# Fitting a minibinder to an exposed strand edge

The edge of a β-sheet poses two chemical problems at once. Its backbone offers hydrogen bonds that demand precise geometry, while the side chains around it present an uneven mixture of oily and charged surfaces. Here that edge belonged to a DUF1330 domain-containing protein from Schistocephalus solidus, and its partner was a 65-residue minibinder. Nothing was measured at the bench: every structure and every change in binding was computed.

Target sequence: MHFDSVKSAEQWCQCAPGFKQHDWLDDVDIFVLPINLPINDNAIVEIHLLNLRDSQLFESEFLKPYGKAIEEAGGVPFVIASSHVIRIRGIYNCNFFILTQWPSFEVAKNWHLSGSKFHF

Starting binder: SESEYALVIRSVDPDRLEEIARLVIEIIKEALGDEDLEKLKVRVTESGNIIMDYGGIPLLIVVVR

Predicted complex (target, then binder):
């Protein structure tokens, strides 16, 4: 469930023109994503920008077991978004976003080296 | 609980990521009025991510390689 703060939305409206006007950002993609859980200051943040052909099927059949595997490995998925996403800048082809926070680089590295529970 | 936003910045040029992050923060600061700027708190995590807190509403800035 997504809940927006009116004040936060107003702040992003104030910033968006600046992001669109600067030529030095022409090779950069910028997205605003809703956060589902609090952010830990010391966390390592991992990002997946996915281009899914069927996001409903992905959500219904993959996402829950994926999230469980991440949690068992010590991670916390804190953004899972395909709607209420604002593209401020760029053309990178993606329509689904997963941000995961890890307690340390070593925990994140071990998850990736396991191989058996992760491969986008 | 109240929803928060993350700003995700992706660049194809990994050598510019720190410069891009600084410029993004400058753009945000320039868009804010003086009162709103005083409420802005910016910190860098140990992993190199940027957390921006405006009035108790955290905004994560993540620059992707």
């Amino acid at each position: 469930m997504h809940f927006d703060s009116v004040k936060s939305a107003e702040q992003w409206c104030q910033c968006a023109p600046g992001f669109k006007q600067h030529d030095w950002l022409d090779d950069v993609d910028i997205f605003v994503l809703p956060i589902n859980l609090p952010i830990n200051d010391n966390a390592i943040v991992e990002i997946h920008l996915l281009n899914l052909r069927d996001s409903q099927l992905f959500e219904s059949e993959f996402l829950k077991p994926y999230g469980k595997a991440i949690e068992e490995a010590g991670g916390v998925p804190f953004v899972i978004a395909s709607s209420h996403v604002i593209r401020i800048r760029g053309i990178y082809n993606c329509n689904f976003f997963i941000l995961t926070q890890w307690p340390s680089f070593e925990v994140a590295k071990n998850w990736h080296l396991s191989g058996s529970k992760f491969h986008f | 609980s109240e929803s928060e936003y993350a700003l995700v910045i992706r660049s194809v040029d990994p050598d510019r990521l720190e410069e891009i992050a600084r410029l993004v923060i400058e753009i945000i600061k320039e868009a804010l009025g003086d009162e709103d700027l005083e409420k802005l708190k910016v910190r860098v995590t140990e992993s190199g991510n940027i957390i921006m807190d405006y009035g108790g509403i955290p905004l994560l800035i993540v620059v992707v390689r």

The binder's second strand paired with the target, with Ala6, Val8 and Arg10 making backbone hydrogen bonds to target Leu33, Phe31 and Asp29. Its helix lay across target Phe19 and Trp24. Each variant was compared with the current lead, meaning the best design up to that point.

## p.Leu7Glu/p.Arg10Ala/p.Leu23Ile

These substitutions were predicted to render the binder less potent than the starting design. Binder Leu7 had rested against target Ile30, Leu23 against target Trp24, and Arg10 had formed a salt bridge with target Asp29. The variant could not be placed reliably. Losing that bridge or putting a carboxylate beside Ile30 may have been responsible.

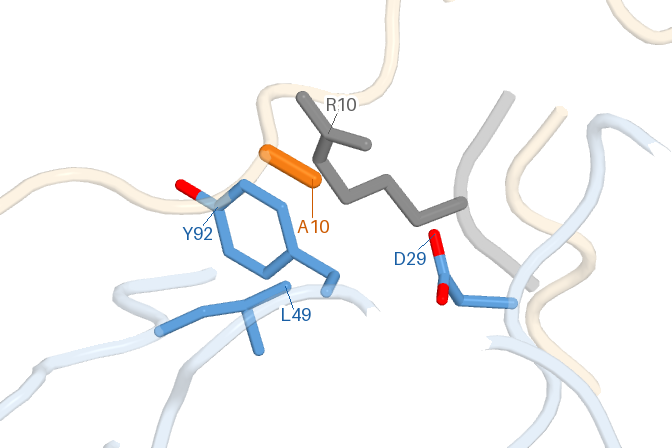
p.Arg10Ala overlaid on the earlier pose, with the old side chain gray, the new one orange, and target Asp29, Leu49 and Tyr92 blue. Each close-up shows one of several predicted models, with close polar atoms joined by dashes; the description keeps to bonds found in a majority of the models.

## p.Arg16Ala/p.Ile28Met/p.Asn49Asp

Here is what this trio did: it sharply lowered predicted affinity. Binder Arg16 had only grazed target Trp24 and Asp27, whereas Ile28 had leaned on target Phe19 and Asn49 on target Val45. No dependable pose emerged, although a new charge beside a valine was one plausible cost.

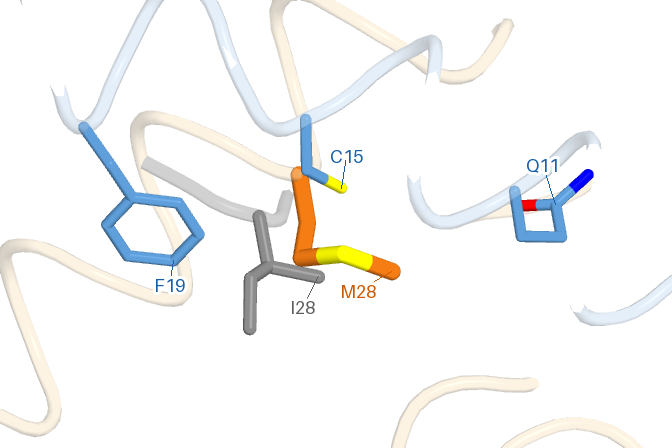
p.Ile28Met overlaid on the earlier pose, near target Gln11, Cys15 and Phe19.

## p.Glu4Leu/p.Ala6Tyr/p.Ile28Gln

Per the model, binding after these substitutions moved downward. Binder Glu4 and Ala6 had made backbone hydrogen bonds to the target while touching its Ile35. The new arrangement was uncertain. Tyrosine may have crowded the paired strands, and polar glutamine may have suited target Phe19 less well than isoleucine had.

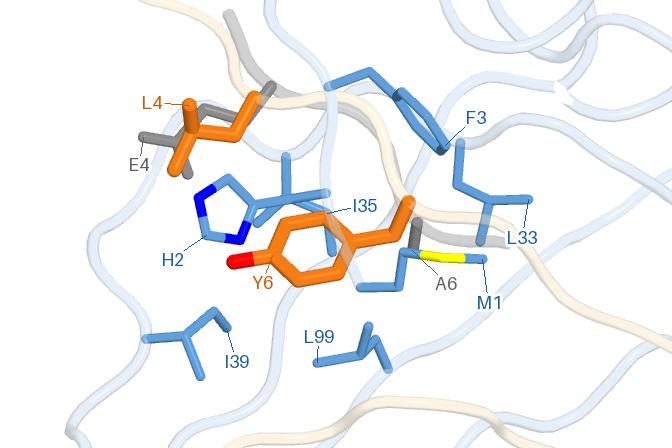
p.Glu4Leu/p.Ala6Tyr among target residues including Leu33, Ile35, Ile39 and Leu99.

## p.Ser11Gln/p.Val12Ile/p.Ile51Leu

This combination was expected to leave the binder far less potent than the current lead. The original contacts were all slight: binder Ser11 with target Asp27 and Val28, Val12 with target Asp27, and Ile51 with target Ile39. The variant had no trustworthy pose, and those contacts did not explain so large a drop.

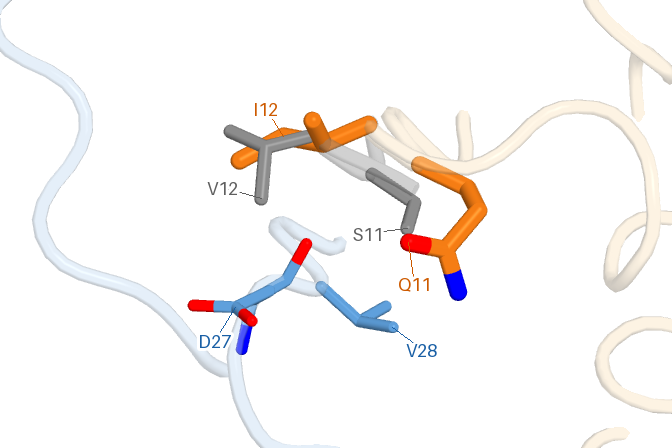
p.Ser11Gln/p.Val12Ile beside target Asp27 and Val28.

## p.Ser47Lys/p.Tyr54Val

What this pair did was keep predicted affinity about the same. Binder Ser47 had hydrogen-bonded to the backbone of target Ala43; lysine instead lay along target Asn42, Ala43 and Ile44, perhaps an even trade. Binder position 54 made no steady contact in either form, while Tyr5 gained one with target Phe3. Neither substitution was kept.

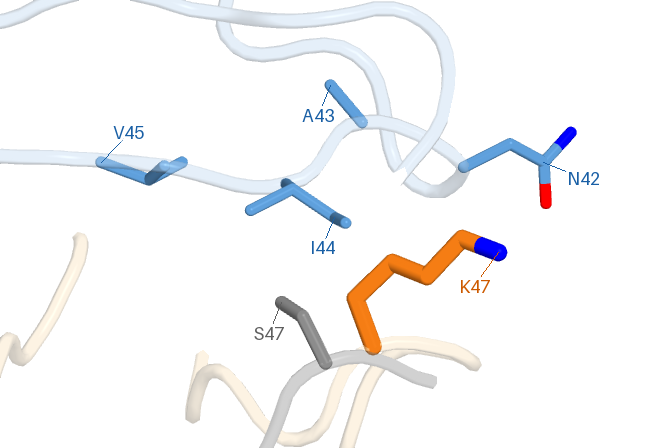
p.Ser47Lys beside target Asn42, Ala43, Ile44 and Val45.

## p.Arg16Lys/p.Leu23Phe/p.Ile28Leu

Modelled binding fell after these helix substitutions. Binder Leu23 and Ile28 had covered target Trp24 and Phe19, with Arg16 at the fringe of the site. Charge and hydrophobic character were preserved, which suggested a problem of shape, but without a reliable pose no single substitution could be blamed.

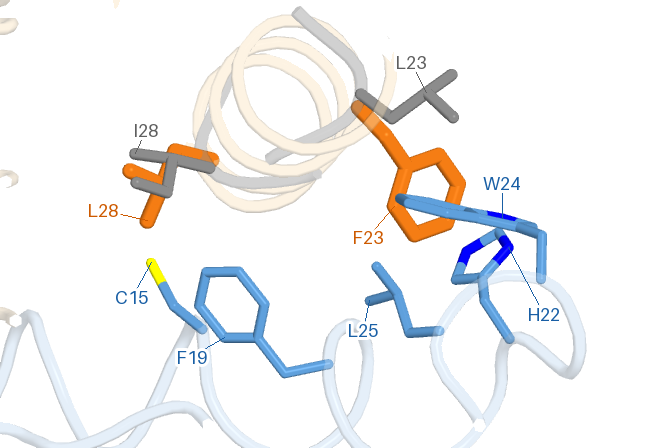
p.Leu23Phe/p.Ile28Leu overlaid on the earlier pose, near target Phe19, His22, Trp24 and Leu25.

## p.Leu7Val/p.Asp13Lys

These changes were predicted to leave the binder about as potent as the current lead. At binder position 13, lysine turned a like-charge encounter with target Asp27 into a salt bridge. The shorter Val7, however, only brushed target Ile30, where leucine had sat snugly. Binder Leu23 also reached target His22. Gains and losses may have cancelled, and the lead stood.

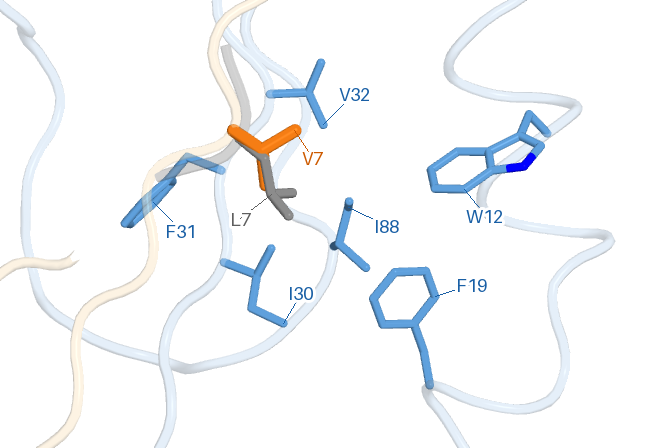
p.Leu7Val among target residues including Ile30, Phe31 and Val32.

## p.Leu7Ile/p.Ser11Glu

The effect of this pair was to lower computed affinity. Binder Leu7 had met target Ile30, and Ser11 had sat lightly against target Asp27 and Val28. The new geometry was unresolved. Glutamate might have repelled Asp27, or isoleucine's branch near the backbone might have fitted poorly.

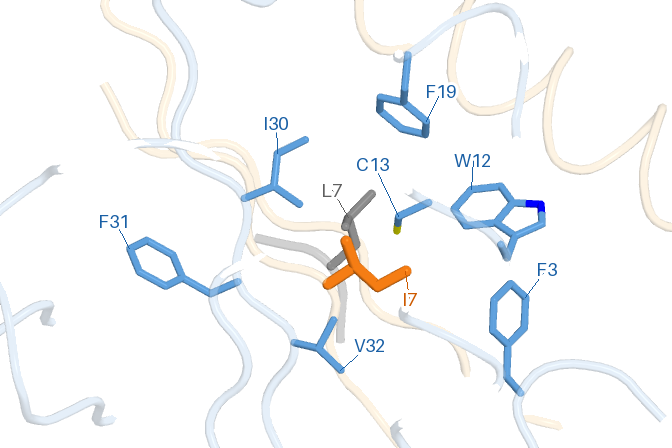
p.Leu7Ile with target residues including Trp12, Phe19, Ile30 and Val32.

## p.Ile20Arg/p.Leu32Glu

According to the model, binding moved steeply downward. Binder Ile20 had made a nonpolar contact with target Val28, an unpromising partner for arginine. Binder Leu32 had no steady target contact, so any harm from glutamate may have been indirect. No convincing complex was obtained.

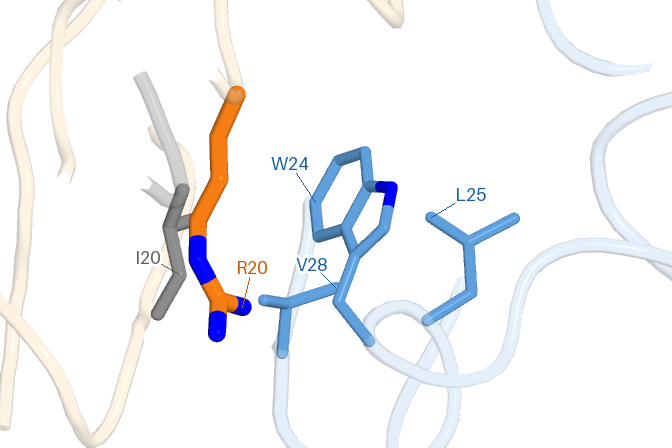
p.Ile20Arg near target Trp24, Leu25 and Val28.

## p.Val8Thr/p.Asp13Glu/p.Tyr54Met

This set was predicted to make the binder less potent, with its placement in doubt. Binder Val8 had nestled against target Leu33 and Ile47, where threonine's hydroxyl would probably have lacked a partner. Binder Glu13 retained the negative charge that had sat near target Asp27, and Tyr54 had no steady contact to lose.

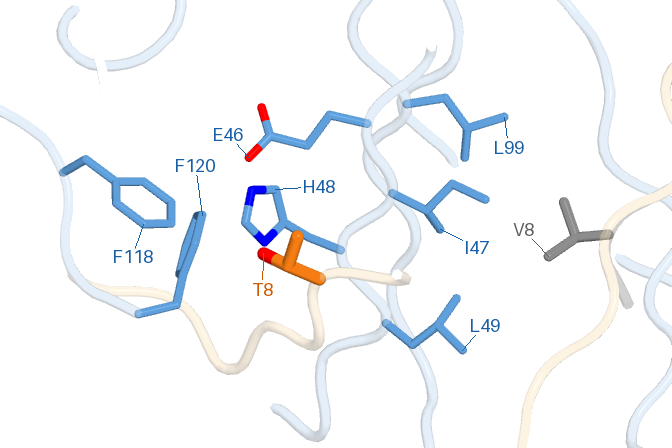
p.Val8Thr overlaid on the earlier pose, with target residues including Ile47, Leu49 and Leu99.

## p.Ala6Phe/p.Ile27Leu

Here is what these two did: they greatly reduced expected affinity. Binder Ala6 had tucked against target Ile35, and Ile27 against target Gly18, Phe19 and Trp24. The variant found no reliable pose. A second aromatic ring tried at position 6 again suggested crowding, although the helix substitution could have contributed.

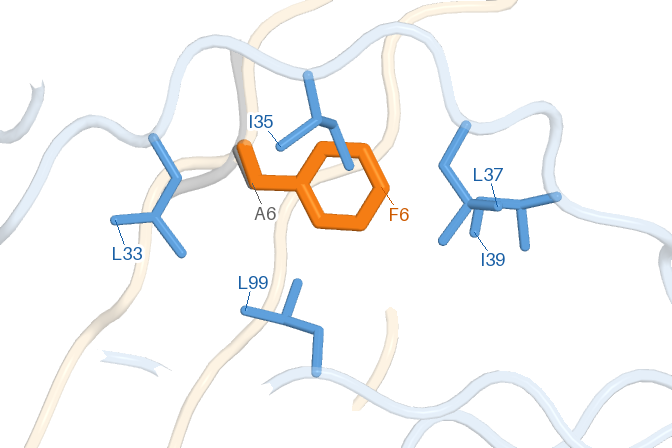
p.Ala6Phe near target Leu33, Ile35, Leu37, Ile39 and Leu99.

## p.Leu23Phe/p.Leu59Phe

Per the model, binding after this pair moved upward. Binder Leu23 had touched only target Trp24, whereas phenylalanine spread across target His22, Trp24 and Leu25. Binder position 59 kept its contact with target Trp12, and binder Ser1, Thr45 and Asn49 gained hydrogen bonds to target Asp41.

Broader aromatic packing plausibly helped, but neither substitution was isolated, and Phe23 had already appeared in a losing combination. Both were carried into the new lead.

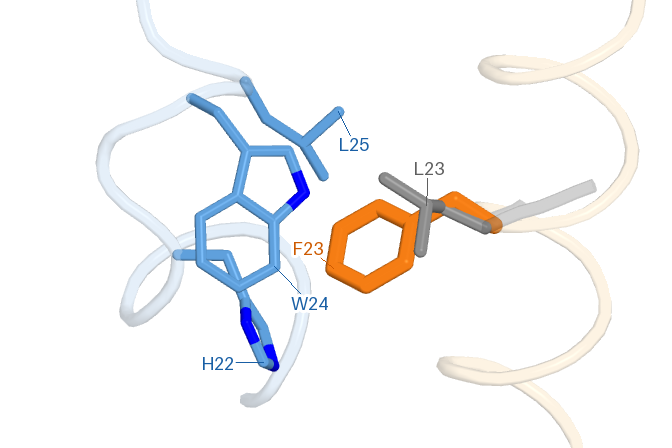
p.Leu23Phe beside target His22, Trp24 and Leu25.

## p.Ala6Leu/p.Thr45Asp

These substitutions were computed to render the binder far less potent than the new lead. Binder Thr45 had touched target Asp41 and hydrogen-bonded to its backbone, so aspartate risked charge repulsion. Leucine added bulk where binder Ala6 had fitted beside target Ile35. With the pose uncertain, both explanations remained inferences.

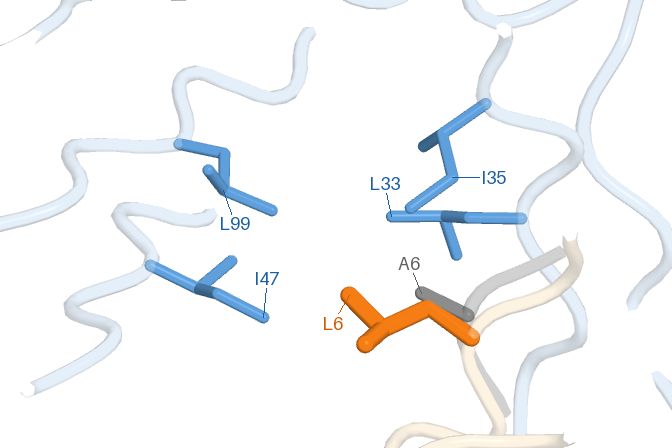
p.Ala6Leu near target Leu33, Ile35, Ile47 and Leu99.

## p.Ser3Glu/p.Phe23Glu/p.Phe59Leu

What this trio did was lower predicted affinity. Binder Glu23 held on to target Trp24 but lost His22 and Leu25, while Leu59 still met target Trp12. Binder position 3 went from skimming target Ile35 to a backbone hydrogen bond with target Ser5. The binder shifted, and its Ser1 and Asn49 lost their hydrogen bonds to target Asp41. The losses apparently outweighed the gains.

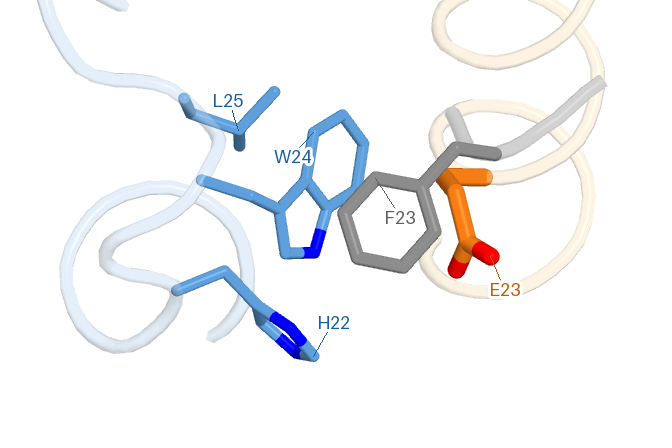
p.Phe23Glu beside target His22, Trp24 and Leu25.

## p.Ala6Leu/p.Leu7Ile

Modelled binding dropped far below that of the current lead. Binder Leu6 kept the backbone bond to target Leu33 and extended its packing from target Ile35 to Leu33 and Leu99. Yet binder Ile7 only grazed target Ile30, and Tyr5 lost target Val32. Extra contact at one position may have come at the expense of the strand's overall fit.

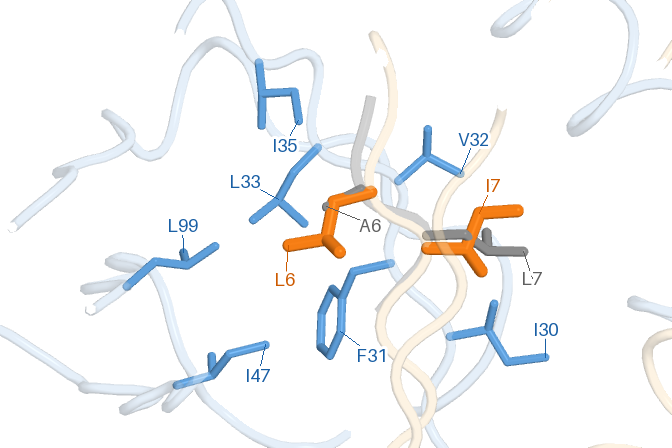
p.Ala6Leu/p.Leu7Ile with target residues including Ile30, Val32, Leu33, Ile35 and Leu99.

## p.Ser11Ala/p.Phe23Leu/p.Tyr54Val

This combination was predicted to leave the binder less potent. Binder Leu23 retained target Trp24 but gave up His22 and Leu25. Binder Tyr54 by now touched target Trp12, as did its smaller replacement, and position 11 stayed peripheral. Reduced aromatic surface was a plausible cause, despite new contacts from binder Ile9 and Val12 to target Val28 and Asp27.

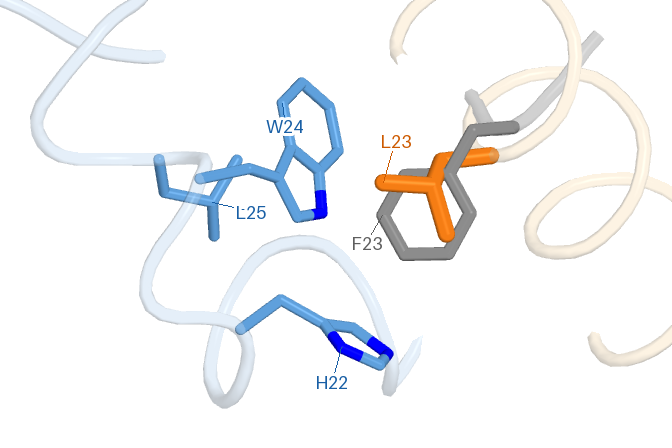
p.Phe23Leu beside target His22, Trp24 and Leu25.

## p.Glu4Ser/p.Ala31Glu

Here is what this pair did: it raised predicted affinity. Binder Ser4 preserved the backbone bond to target Ile35, and position 31 exchanged a glancing contact with target Cys15 for equally faint ones with Pro17 and Gly18. Binder Ser1 lost its bond to target Asp41, and Met52 lost touch with target Trp12. The contacts did not explain the improvement, but this variant became the current lead.

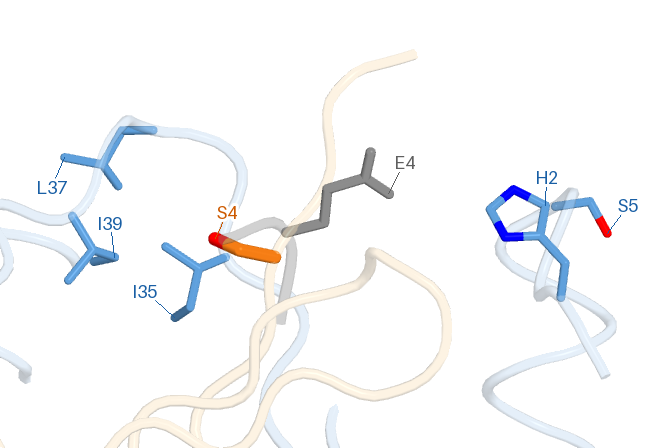
p.Glu4Ser near target His2, Ser5, Ile35, Leu37 and Ile39.

## p.Val12Pro/p.Ile27Ala/p.Asn49Ser

In the model, binding after these changes declined. Binder Pro12, lacking an amide hydrogen, touched target Asp27 without valine's backbone bond. Binder Ile27 had covered target Gly18, His22 and Trp24, whereas alanine met target Trp12 in a shifted pose. Binder Ser49 lost asparagine's hydrogen bonds to the backbone of target Asp41 and Ala43. Loosening several separate anchors may have let the binder slide.

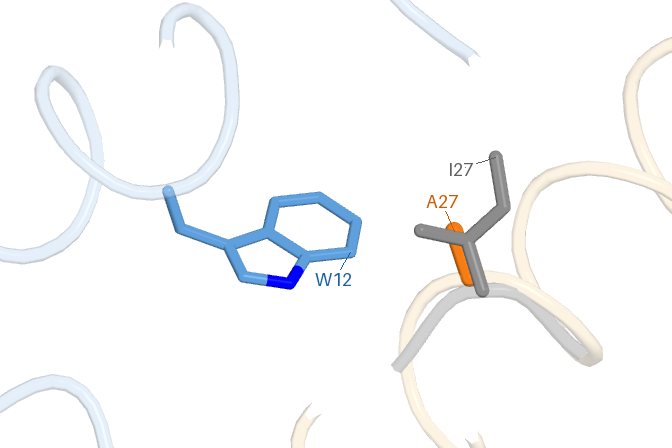
p.Ile27Ala beside target Trp12, with the old binder overlaid on the new pose.

## p.Ser3Ile/p.Val12Pro/p.Phe23Lys

These substitutions were predicted to render the binder more potent than the current lead. Binder Ser3 had hardly reached the target; isoleucine settled against target Ile35 and Ile39 and made backbone bonds with Asn36 and Leu37. Binder Pro12 again touched target Asp27 without a backbone bond, and Lys23 maintained contact with target Trp24, as a long cationic side chain can with an aromatic ring.

Elsewhere, binder Tyr5 and Arg16 gained hydrogen bonds to the target backbone, while Val24 and Val62 lost some packing. Extended strand pairing was an attractive explanation, though not one tested alone. All three substitutions were kept.

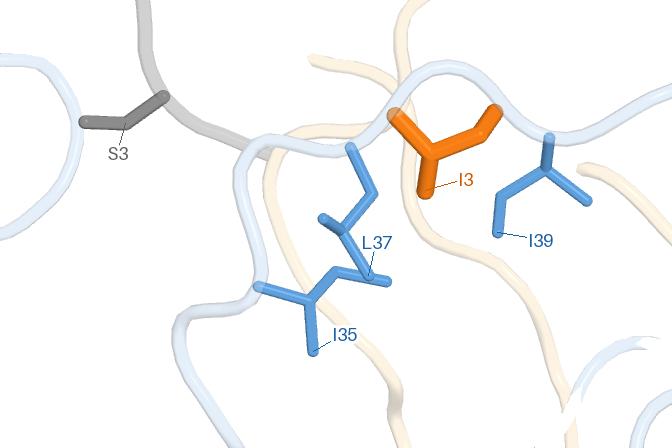
p.Ser3Ile near target Ile35, Leu37 and Ile39, with the old binder overlaid on the new pose.

## The resulting design

That last variant was the best overall, with a confidently modelled interface and predicted binding far better than at the start. It carried p.Ser3Ile/p.Glu4Ser/p.Val12Pro/p.Leu23Lys/p.Ala31Glu/p.Leu59Phe.

Final binder: SEISYALVIRSPDPDRLEEIARKVIEIIKEELGDEDLEKLKVRVTESGNIIMDYGGIPFLIVVVR

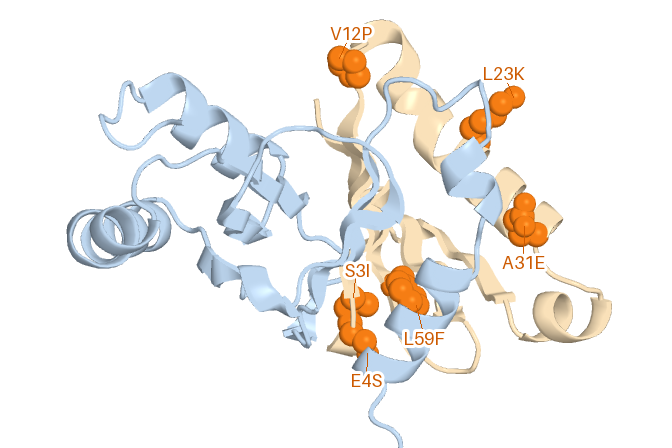
The whole final complex, with the target pale blue, the binder pale orange and side chains that differ from the start as orange spheres.

## What this target wanted from a binder

The predictions favored long backbone pairing along target Asp29 to Ile39, carried by binder positions 1, 3, 4, 6, 8 and 10. The preferred design placed hydrophobic Ile3 against target Ile35 and Ile39, Leu7 against target Ile30, and Val8 against target Leu33 and Ile47. It kept binder position 6 small, and every variant that enlarged this alanine fared worse, although always alongside other substitutions.

On the binder's helix, the predictions favored nonpolar side chains at positions 20, 24, 27 and 28, covering the target surface around Phe19, Trp24 and Val28. Binder position 23 depended on context, with phenylalanine and lysine each facing target Trp24 in an improved variant. Polar residues completed the interface: binder Arg10 and Arg43 paired with target Asp29 and Asp41, while binder Thr45, Ser47 and Asn49 hydrogen-bonded to the backbone of the target's Asp41–Ala43 loop.

The predictions disfavored combinations that crowded binder position 6, trimmed Ile27, put polar groups at positions 7, 8, 20 or 28, or added acids near the target's aspartates. Because substitutions always came in groups, these were patterns across variants rather than isolated effects.